Scientist: The target is a putative pterin-4-alpha-carbinolamine dehydratase from Actinomycetes, and the binder is a nanobody.

Target sequence: MPELLSDAQIDEAMADLKDWRREGNTLRRTVEAYDFPTAIRILDAVAVETEKLGHHPDVDLRYKTLHFSLTTHSVGGLTVLDTELAHRIETAAGSYVRAHE

Starting nanobody: EVQLLESGGGLVQPGGSLRLSCAASGFNFSLFIMSWVRQAPGKGPEWVSGILIVGDDTYYADSVKGRFTISRDNSKNTLYLQMNSLRAEDTAVYYCARIGGLYDVSAITYRGQGTLVTVSS

Modelled complex:
């Protein structure tokens, strides 16, 4: 069972997650894809990583915009699973954005 | 203050091997993904490999897959890159880096001063 990160540990980990913000016990990220099919492909790529990790985001998809929310519900806060998943989401999204540019 | 110190570079013949090391200090190494980035003379930086926090998952640029192996030892705050079957095009300065997402060299937060790898007969 993963341990809660302290506020100091979260602040430190967030230094490399510049497009993410912390809201209480939740990490949030908004990703606007090039188009709706690309948003779906990003979400599919994220899904592969969430199954490997055994940890899943809440996702709100509005047209071509994805809103990710991460927390570890079993412990009521943020853990390394949340920061790891954030990095995996950045990798998945960046792959599709850079490929289209 | 964050410090990343690369070592293990040198001159090697094509087909040879080198093992790079990166000593990390000034931050909680186990909380961060880590990457190797390289820069060949006259070229922009190129992401080479990355290693994640949980499960020790590893990722590689297509140009190095099957030849390079990234690893980490959190008890020693050290990142490694084993480079096998080296080619002339692998000649570059290799940097140990903290980076926000794999593939995105524009998202490098910190890097060391680098270690030079020269592959030449």
């Amino acid at each position: 069972m993963p341990e809660l990160l302290s506020d100091a540990q979260i602040d430190e980990a967030m230094a490399d997650l510049k497009d993410w913000r912390r809201e209480g016990n939740t990490l949030r990220r908004t990703v606007e894809a090039y188009d709706f099919p690309t948003a779906i492909r990003i979400l599919d790529a994220v899904a592969v990583e969430t199954e490997k990790l055994g940890h899943h985001p809440d996702v709100d998809l509005r047209y071509k915009t994805l809103h990710f929310s991460l927390t570890t519900h079993s412990v009521g806060g943020l853990t390394v699973l949340d920061t790891e998943l954030a990095h995996r989401i950045e990798t998945a999204a960046g792959s599709y954005v850079r490929a289209h540019e | 203050e964050v410090q990343l110190l690369e070592s293990g570079g040198g001159l090697v013949q094509p087909g040879g091997s080198l093992r790079l090391s990166c000593a990390a200090s000034g931050f909680n190494f186990s909380l961060f993904i880590m990457s190797w980035v390289r820069q060949a003379p006259g070229k922009g930086p190129e992401w080479v490999s990355g290693i994640l926090i949980v499960g020790d998952d590893t990722y590689y640029a297509d140009s190095v897959k099957g030849r390079f192996t990234i690893s980490r030892d959190n008890s020693k705050n050290t990142l490694y890159l084993q480079m096998n079957s080296l080619r002339a095009e692998d000649t570059a300065v290799y940097y140990c880096a903290r980076i926000g997402g794999l593939y995105d060299v524009s998202a490098i937060t910190y890097r060391g001063q680098g270690t030079l790898v020269t592959v030449s007969s």

How does it sit?

Colleague: Nothing here has been made or measured, so structures and binding effects alike are predictions. Numbering runs sequentially along each chain and follows no antibody scheme.

The nanobody lies across a helical surface. In CDR1, Phe32 rests on target Glu12, Ala13 and Asp16, and Ile33 on target His87. In CDR2, Leu52, Ile53 and Val54 gather around target Glu84, while Asp57 pairs with target Arg88. CDR3 holds target Asp16 through Arg98 and Thr109, and covers target Thr91 with Leu102 and Tyr103.

Scientist: With that as the parent, what does F32Y+R98Y+G100L do?

Colleague: It ranks far worse, and no reliable pose emerges. Tyrosine cannot reproduce binder Arg98's salt bridge to target Asp16. That is a plausible cost, though the other mutations may contribute.

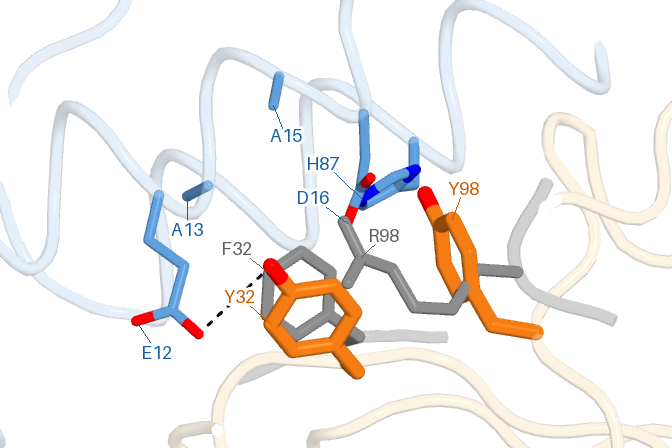
F32Y and R98Y near target Glu12, Asp16 and His87, with old side chains gray, new ones orange and target residues blue. Here and below, any dashes link polar atoms that lie close in one sampled model; a bond that most other predictions lack is treated as absent in the text.

Scientist: And F32H+I53A+Y103A?

Colleague: Computed binding goes down sharply, leaving the placement uncertain. Phe32 and Tyr103 supply aromatic packing in the parent, and Ile53's backbone bonds to target Glu84. Removing hydrophobic surface from all three loops may be too much.

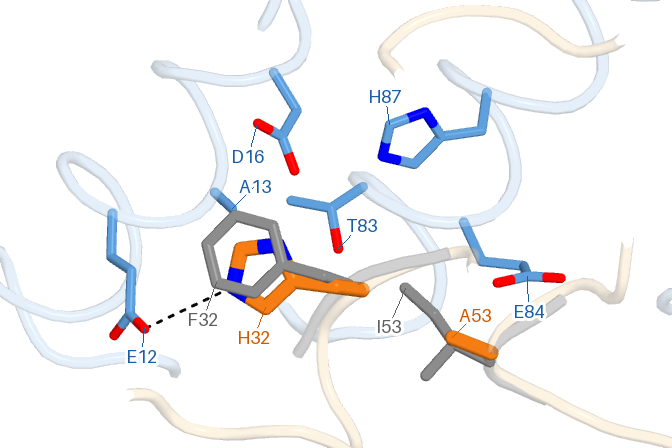
F32H and I53A beside target Glu12, Asp16, Thr83 and Glu84.

Scientist: What about F32M+V54D?

Colleague: Predicted affinity decreases greatly, with no dependable structure to inspect. Binder Val54 normally lies against target Leu53 and Glu84, so aspartate would probably face a like charge. Methionine also gives up Phe32's flat, rigid ring.

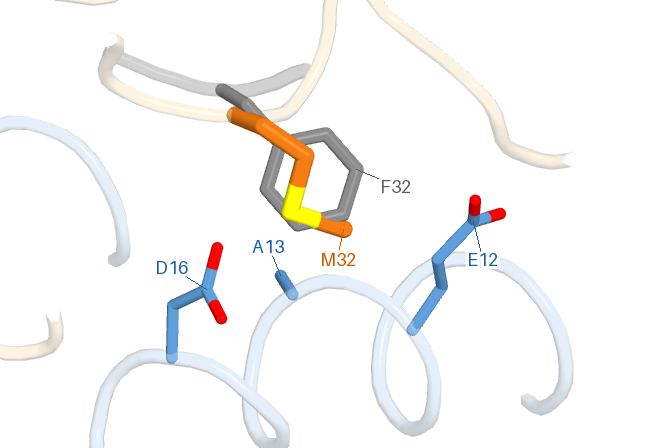
F32M with target Glu12, Ala13 and Asp16.

Scientist: How does F32H+L102P+A107G fare?

Colleague: It ranks worse. Binder His32 hydrogen-bonds to target Glu12 and Asp16 but stops packing against Ala13 and Asp16. Proline, which has no backbone NH, still touches target Thr91 but loses Leu102's backbone hydrogen bond to it. Binder position 107 makes no lasting contact either way.

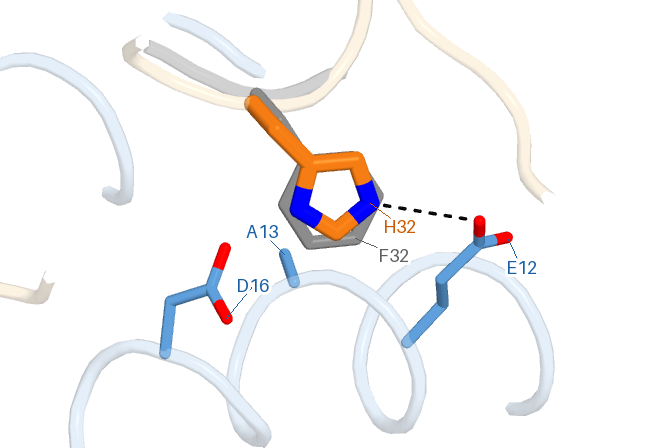
F32H facing target Glu12, Ala13 and Asp16.

Scientist: What happens with N28H+R98N+L102H?

Colleague: The modelled interaction gets much weaker, and the pose is unresolved. Binder position 98 loses the charge that complements target Asp16, and a polar ring replaces the leucine against target Thr91. Their effects can't be separated from that of N28H.

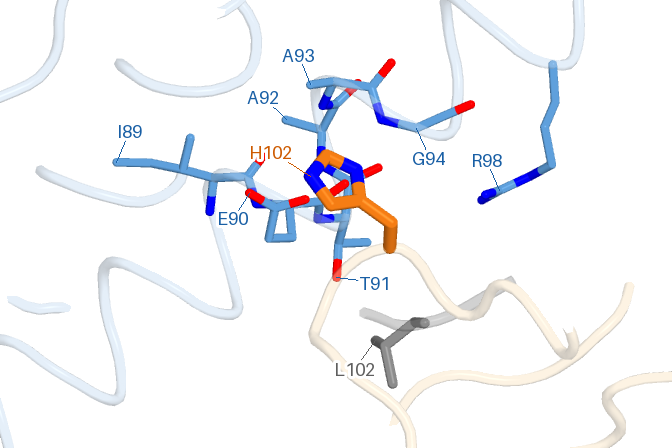
L102H laid onto the parent's pose, near target Glu90, Thr91 and Gly94.

Scientist: And F32Y+L52H+R98W?

Colleague: This is predicted to impair binding severely, again without a trustworthy pose. Tryptophan offers target Asp16 bulk but no positive charge, and histidine may disturb binder Leu52's fit against target Glu84 and Arg88.

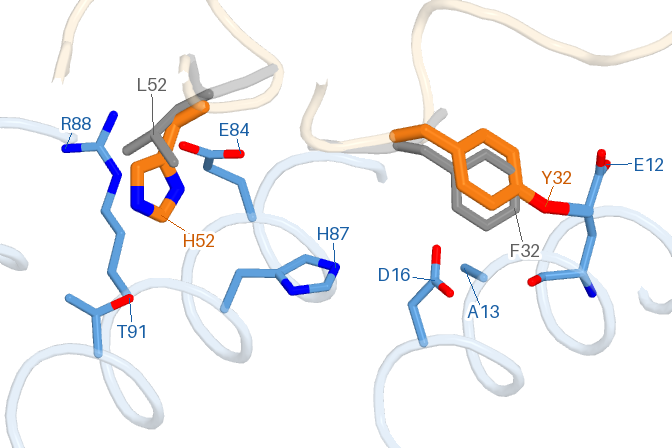
F32Y and L52H with target Glu12, Asp16, Glu84 and Arg88.

Scientist: What does I53N+L102W give?

Colleague: A far worse ranking, with no clear placement to explain it. Asparagine makes binder position 53 polar, and tryptophan may be too large beside target Thr91, but both explanations are conjecture.

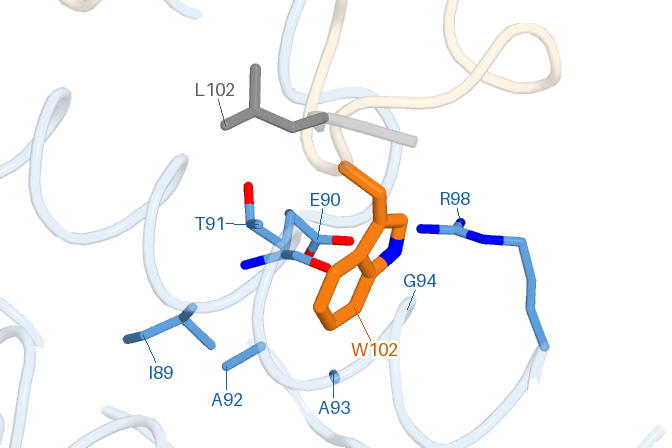
L102W overlaid on the parent's pose, near target Glu90, Thr91 and Gly94.

Scientist: How about N28T+G100V?

Colleague: Predicted affinity increases, and this variant becomes the parent. Binder Thr28 keeps the backbone hydrogen bond to target Glu12 and adds one from its side chain. Val100 packs against target Asp16 and Glu90, apparently filling space that glycine leaves empty. The backbone bond to target His87 shifts from binder position 100 to Gly101. Either mutation could be responsible for the gain.

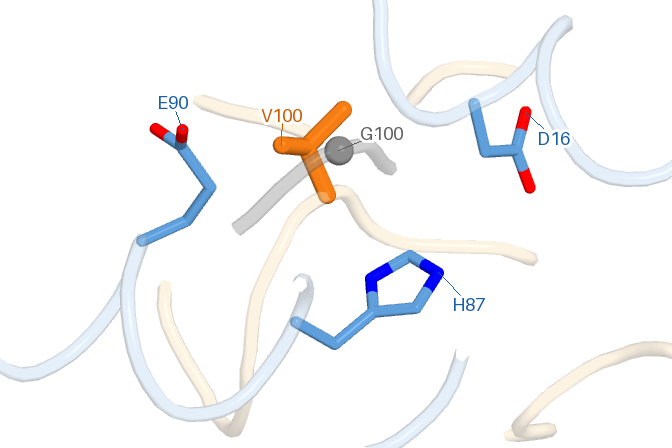
G100V among target Asp16, His87 and Glu90.

Scientist: From that parent, what does I33L+V100G+L102P do?

Colleague: Computed binding goes down. Binder Leu33 still meets target His87, but Gly100 gives up valine's packing, Gly101 loses its bond to that histidine, and Pro102 loses the backbone bond to target Thr91. The CDR3 losses seem the likelier cause.

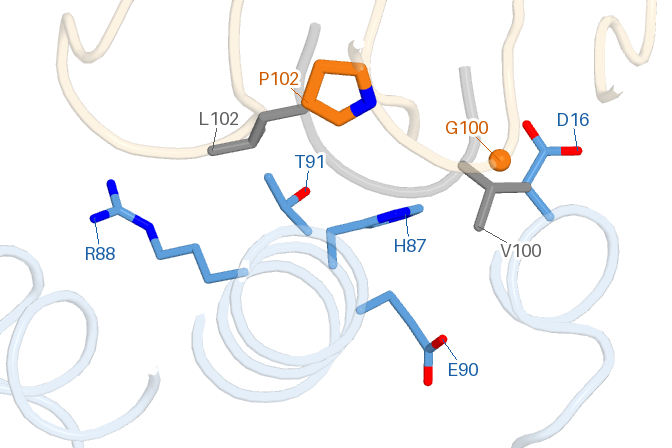
V100G and L102P near target Asp16, His87, Glu90 and Thr91.

Scientist: And I99L+V100A?

Colleague: It ranks about the same, so the parent stays. Ala100 lacks valine's packing but takes over the backbone bond to target His87 from Gly101, while Leu99 only grazes the target. Valine's extra bulk therefore looks dispensable in this combination.

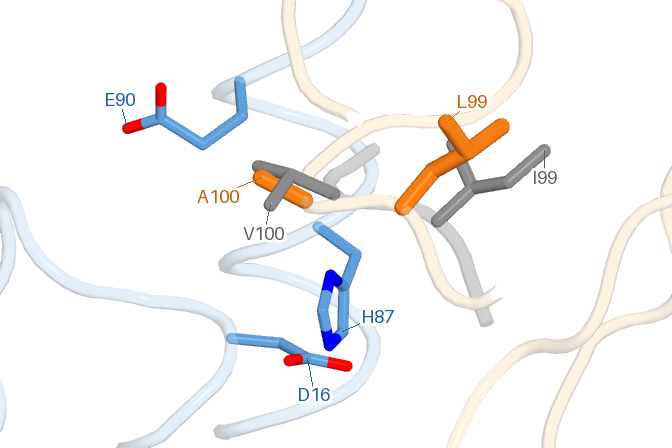
V100A and I99L beside target Asp16, His87 and Glu90.

Scientist: What comes of T28R+Y59N+L102Y?

Colleague: Predicted affinity is essentially unchanged, and the mutations aren't kept. Binder Arg28 gains a salt bridge to target Glu12, and Tyr102 a hydrogen bond to target Glu49, while Asn59 loses only glancing contacts. The contacts alone don't explain the lack of a gain.

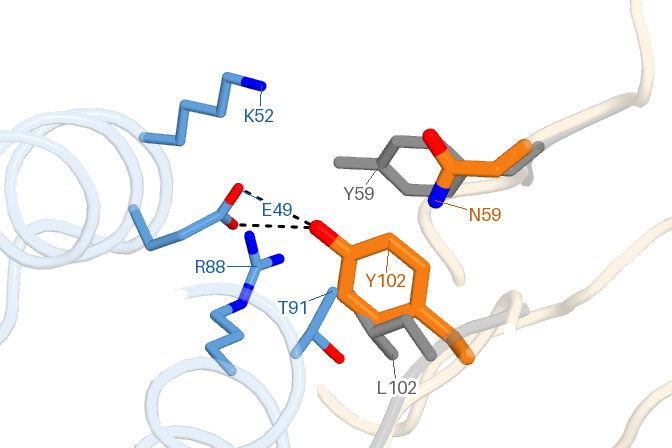
L102Y and Y59N with target Glu49, Lys52, Arg88 and Thr91.

Scientist: How does F27H+V100N compare?

Colleague: The modelled interaction gets weaker. Binder position 27 just brushes target Glu12 either way. Asn100 stays against target Asp16 but trades Glu90 for Lys18. Burying an amide without a new hydrogen bond may be costly, though F27H could also affect the shape of CDR1.

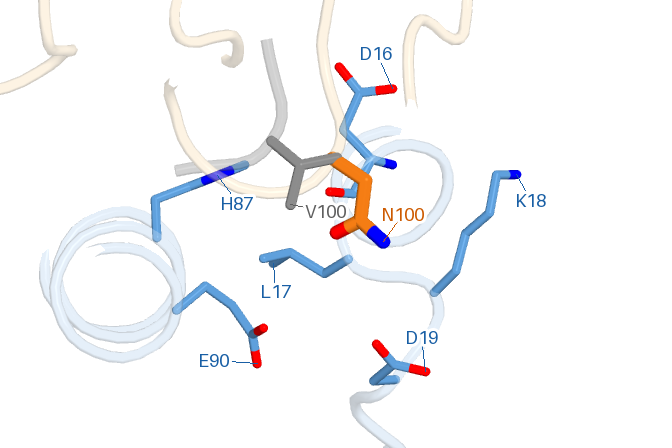
V100N near target Asp16, Lys18, His87 and Glu90.

Scientist: What about F27N+I99T+Y103Q?

Colleague: That ranks worse. Binder positions 27 and 99 remain marginal contacts, but Gln103 hardly reaches target Thr91, and neighboring Leu102 loses its packing there too. Uncovering that threonine may outweigh binder Leu31's new contact with target Glu12.

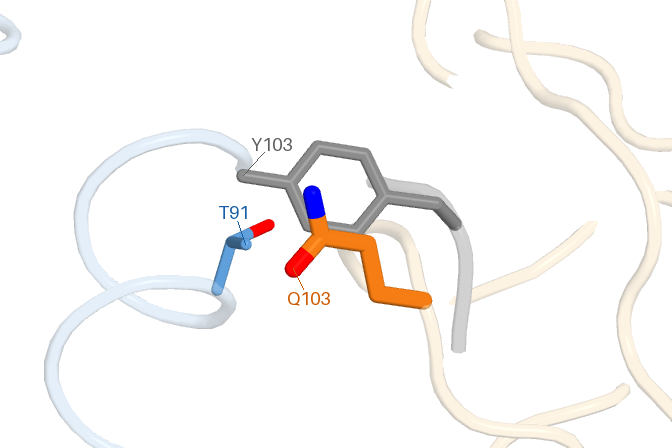
Y103Q beside target Thr91.

Scientist: And I33T+Y59D?

Colleague: The pair is predicted to impair binding. The smaller, polar Thr33 loses isoleucine's packing against target His87, and Asp59 loses tyrosine's faint contact with target Lys52 and Arg88. This suggests that the histidine prefers a nonpolar neighbor, though neither mutation is isolated.

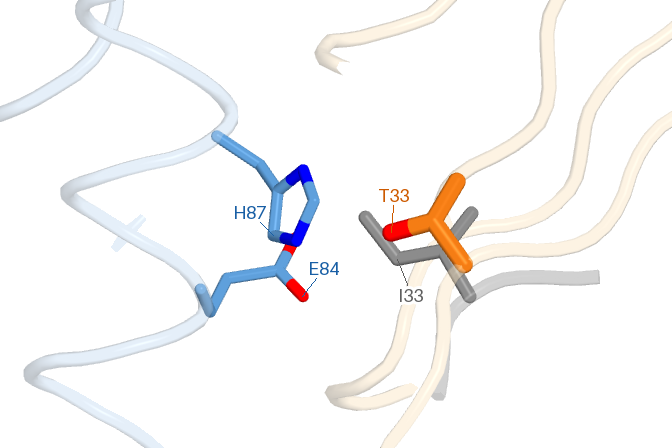
I33T with target Glu84 and His87.

Scientist: What does I33V+D57E+G101R do?

Colleague: Computed binding goes up greatly, making this the new parent. Binder Arg101 lies along target Glu90 and Thr91 and forms a salt bridge with Glu90. Glu57, a methylene longer than aspartate, bridges to target Arg88, which Asp57 scarcely reaches in the outgoing parent. Val33 preserves the packing against target His87, and the backbone bond to that histidine returns to Val100. The new charge pairs are a likely explanation, but their shares are unknown.

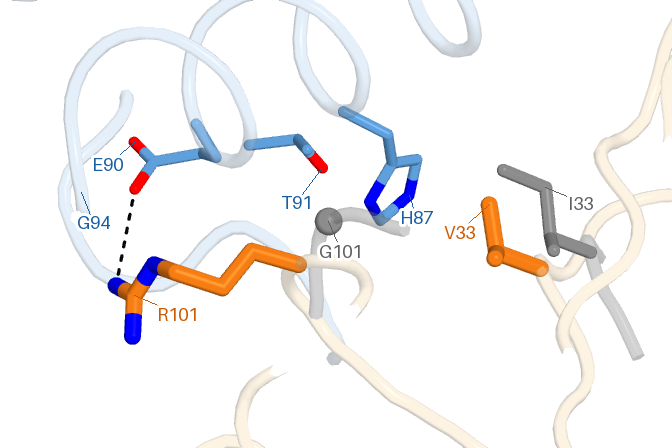
G101R and I33V near target His87, Glu90 and Thr91.

Scientist: On that background, what about V33L+Y59W+L102Q?

Colleague: Predicted affinity decreases. Binder Gln102 keeps the backbone bond to target Thr91 but loses the packing. Leu33 still touches target His87, and Trp59 stays peripheral. Binder Val54 also loses contacts with target Leu53, Leu81 and Glu84, so the damage may extend beyond the mutated sites.

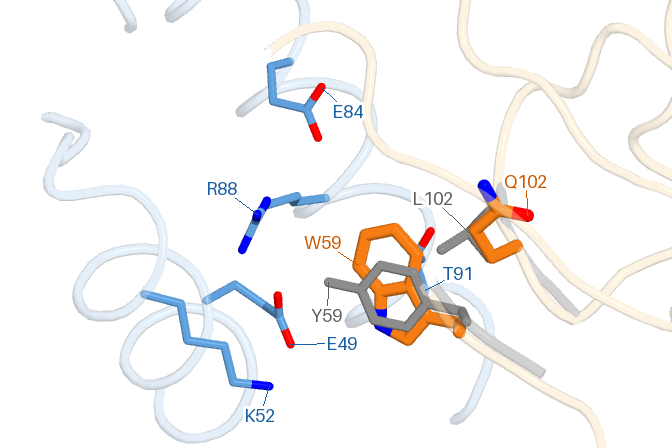
Y59W and L102Q with target Glu49, Glu84, Arg88 and Thr91.

Scientist: How does F32H+R101G fare?

Colleague: It ranks far worse. Glycine removes the salt bridge to target Glu90 and the packing around it, while His32 again exchanges packing for hydrogen bonds. CDR2 contacts rearrange as well: Asp56 pairs with target Arg88, but Val54 leaves the hydrophobic patch of target Leu53, Val80 and Leu81.

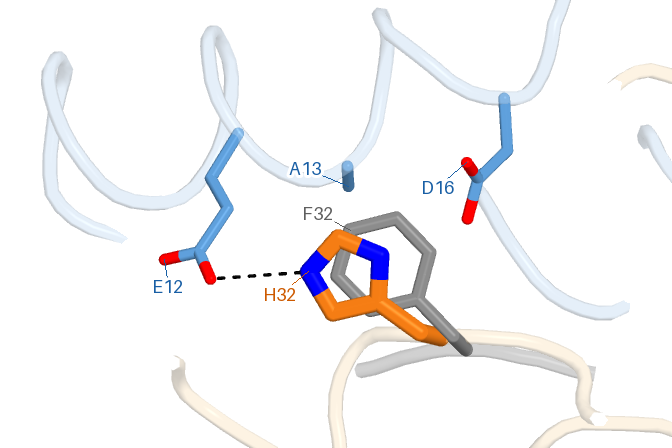
F32H beside target Glu12, Ala13 and Asp16.

Scientist: And F32Y+L52E+I53H?

Colleague: The modelled interaction gets much weaker. Tyr32 hydrogen-bonds to the backbone of target Glu12, and His53 to target Thr83 and Glu84, but they lose packing against target Ala13 and Val80, respectively. Binder Glu52 puts a negative charge near target Glu84, and binder Glu57's salt bridge disappears. Repulsion and lost packing probably outweigh the added bonds.

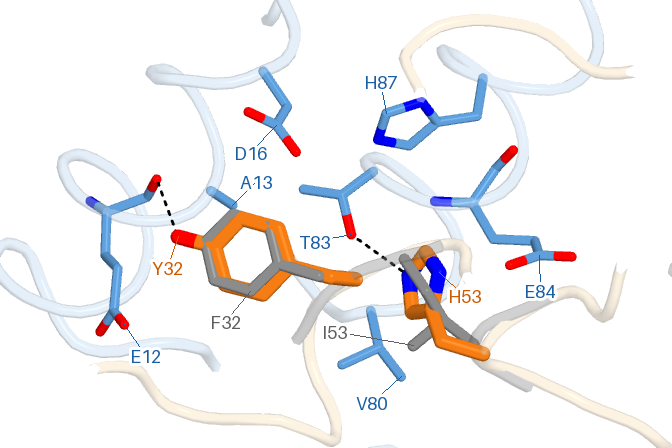
I53H and F32Y with target Glu12, Ala13, Val80, Thr83 and Glu84.

Scientist: What happens with F32H+T109S?

Colleague: Computed binding goes down steeply. Binder His32 hydrogen-bonds to target Glu12 and Asp16 but packs only against Glu12. Ser109 retains a hydroxyl, yet loses both threonine's hydrogen bond and its packing with target Asp16, perhaps because the methyl group helps orient the side chain. Both mutations reduce packing on that aspartate, which may compound the harm.

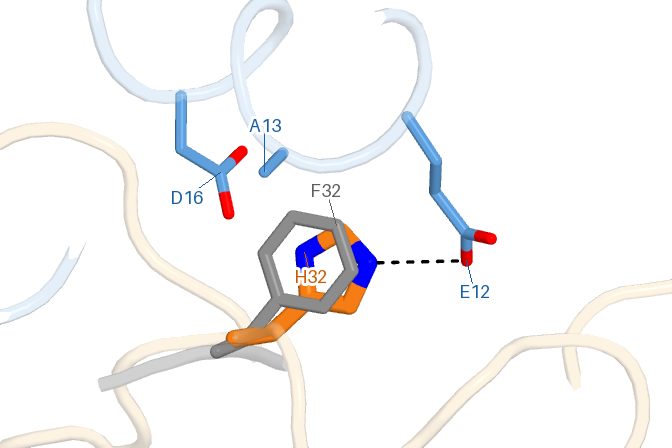
F32H near target Glu12, Ala13 and Asp16.

Scientist: Which design is best overall?

Colleague: The one carrying N28T+I33V+D57E+G100V+G101R. It ranks far better than the start, and its interface is confidently predicted.

Final sequence: EVQLLESGGGLVQPGGSLRLSCAASGFTFSLFVMSWVRQAPGKGPEWVSGILIVGDETYYADSVKGRFTISRDNSKNTLYLQMNSLRAEDTAVYYCARIVRLYDVSAITYRGQGTLVTVSS

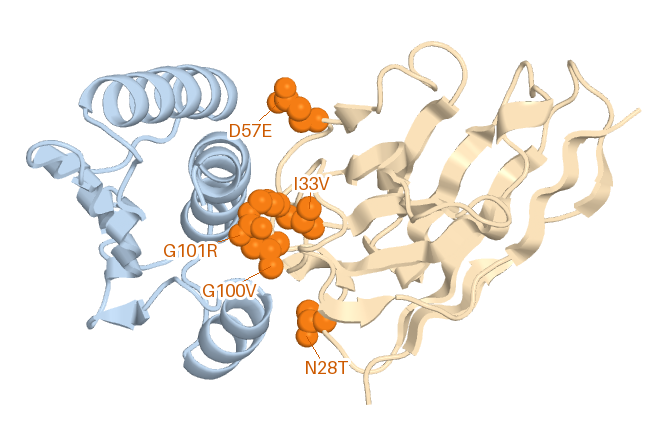
The final complex, with the target pale blue, the binder pale orange and side chains that differ from the start as orange spheres.

Scientist: So what does this target want from a binder?

Colleague: The predictions favor nonpolar packing supported by complementary charges. On the binder, that means Phe32 across target Glu12, Ala13 and Asp16, valine or isoleucine at 33 against target His87, and hydrophobic residues at 52 to 54 around target Glu84 and the neighboring nonpolar patch. Leu102 and Tyr103 cover target Thr91, with tyrosine apparently tolerated at 102. Position 100 suits a small nonpolar side chain such as valine or alanine.

The favored charge pairs are binder Arg98 with target Asp16, binder Glu57 with target Arg88, and binder Arg101 with target Glu90. The final model also pairs binder Asp104 with the target's own Arg98. Threonines at binder positions 28 and 109 supply hydrogen bonds to target Glu12 and Asp16.

The predictions disfavor replacing binder Phe32 or Arg98, putting acids at 52 or 54, placing proline at 102, and trading packing for extra hydrogen bonds. Because every variant combines mutations, these preferences for single positions remain inferences.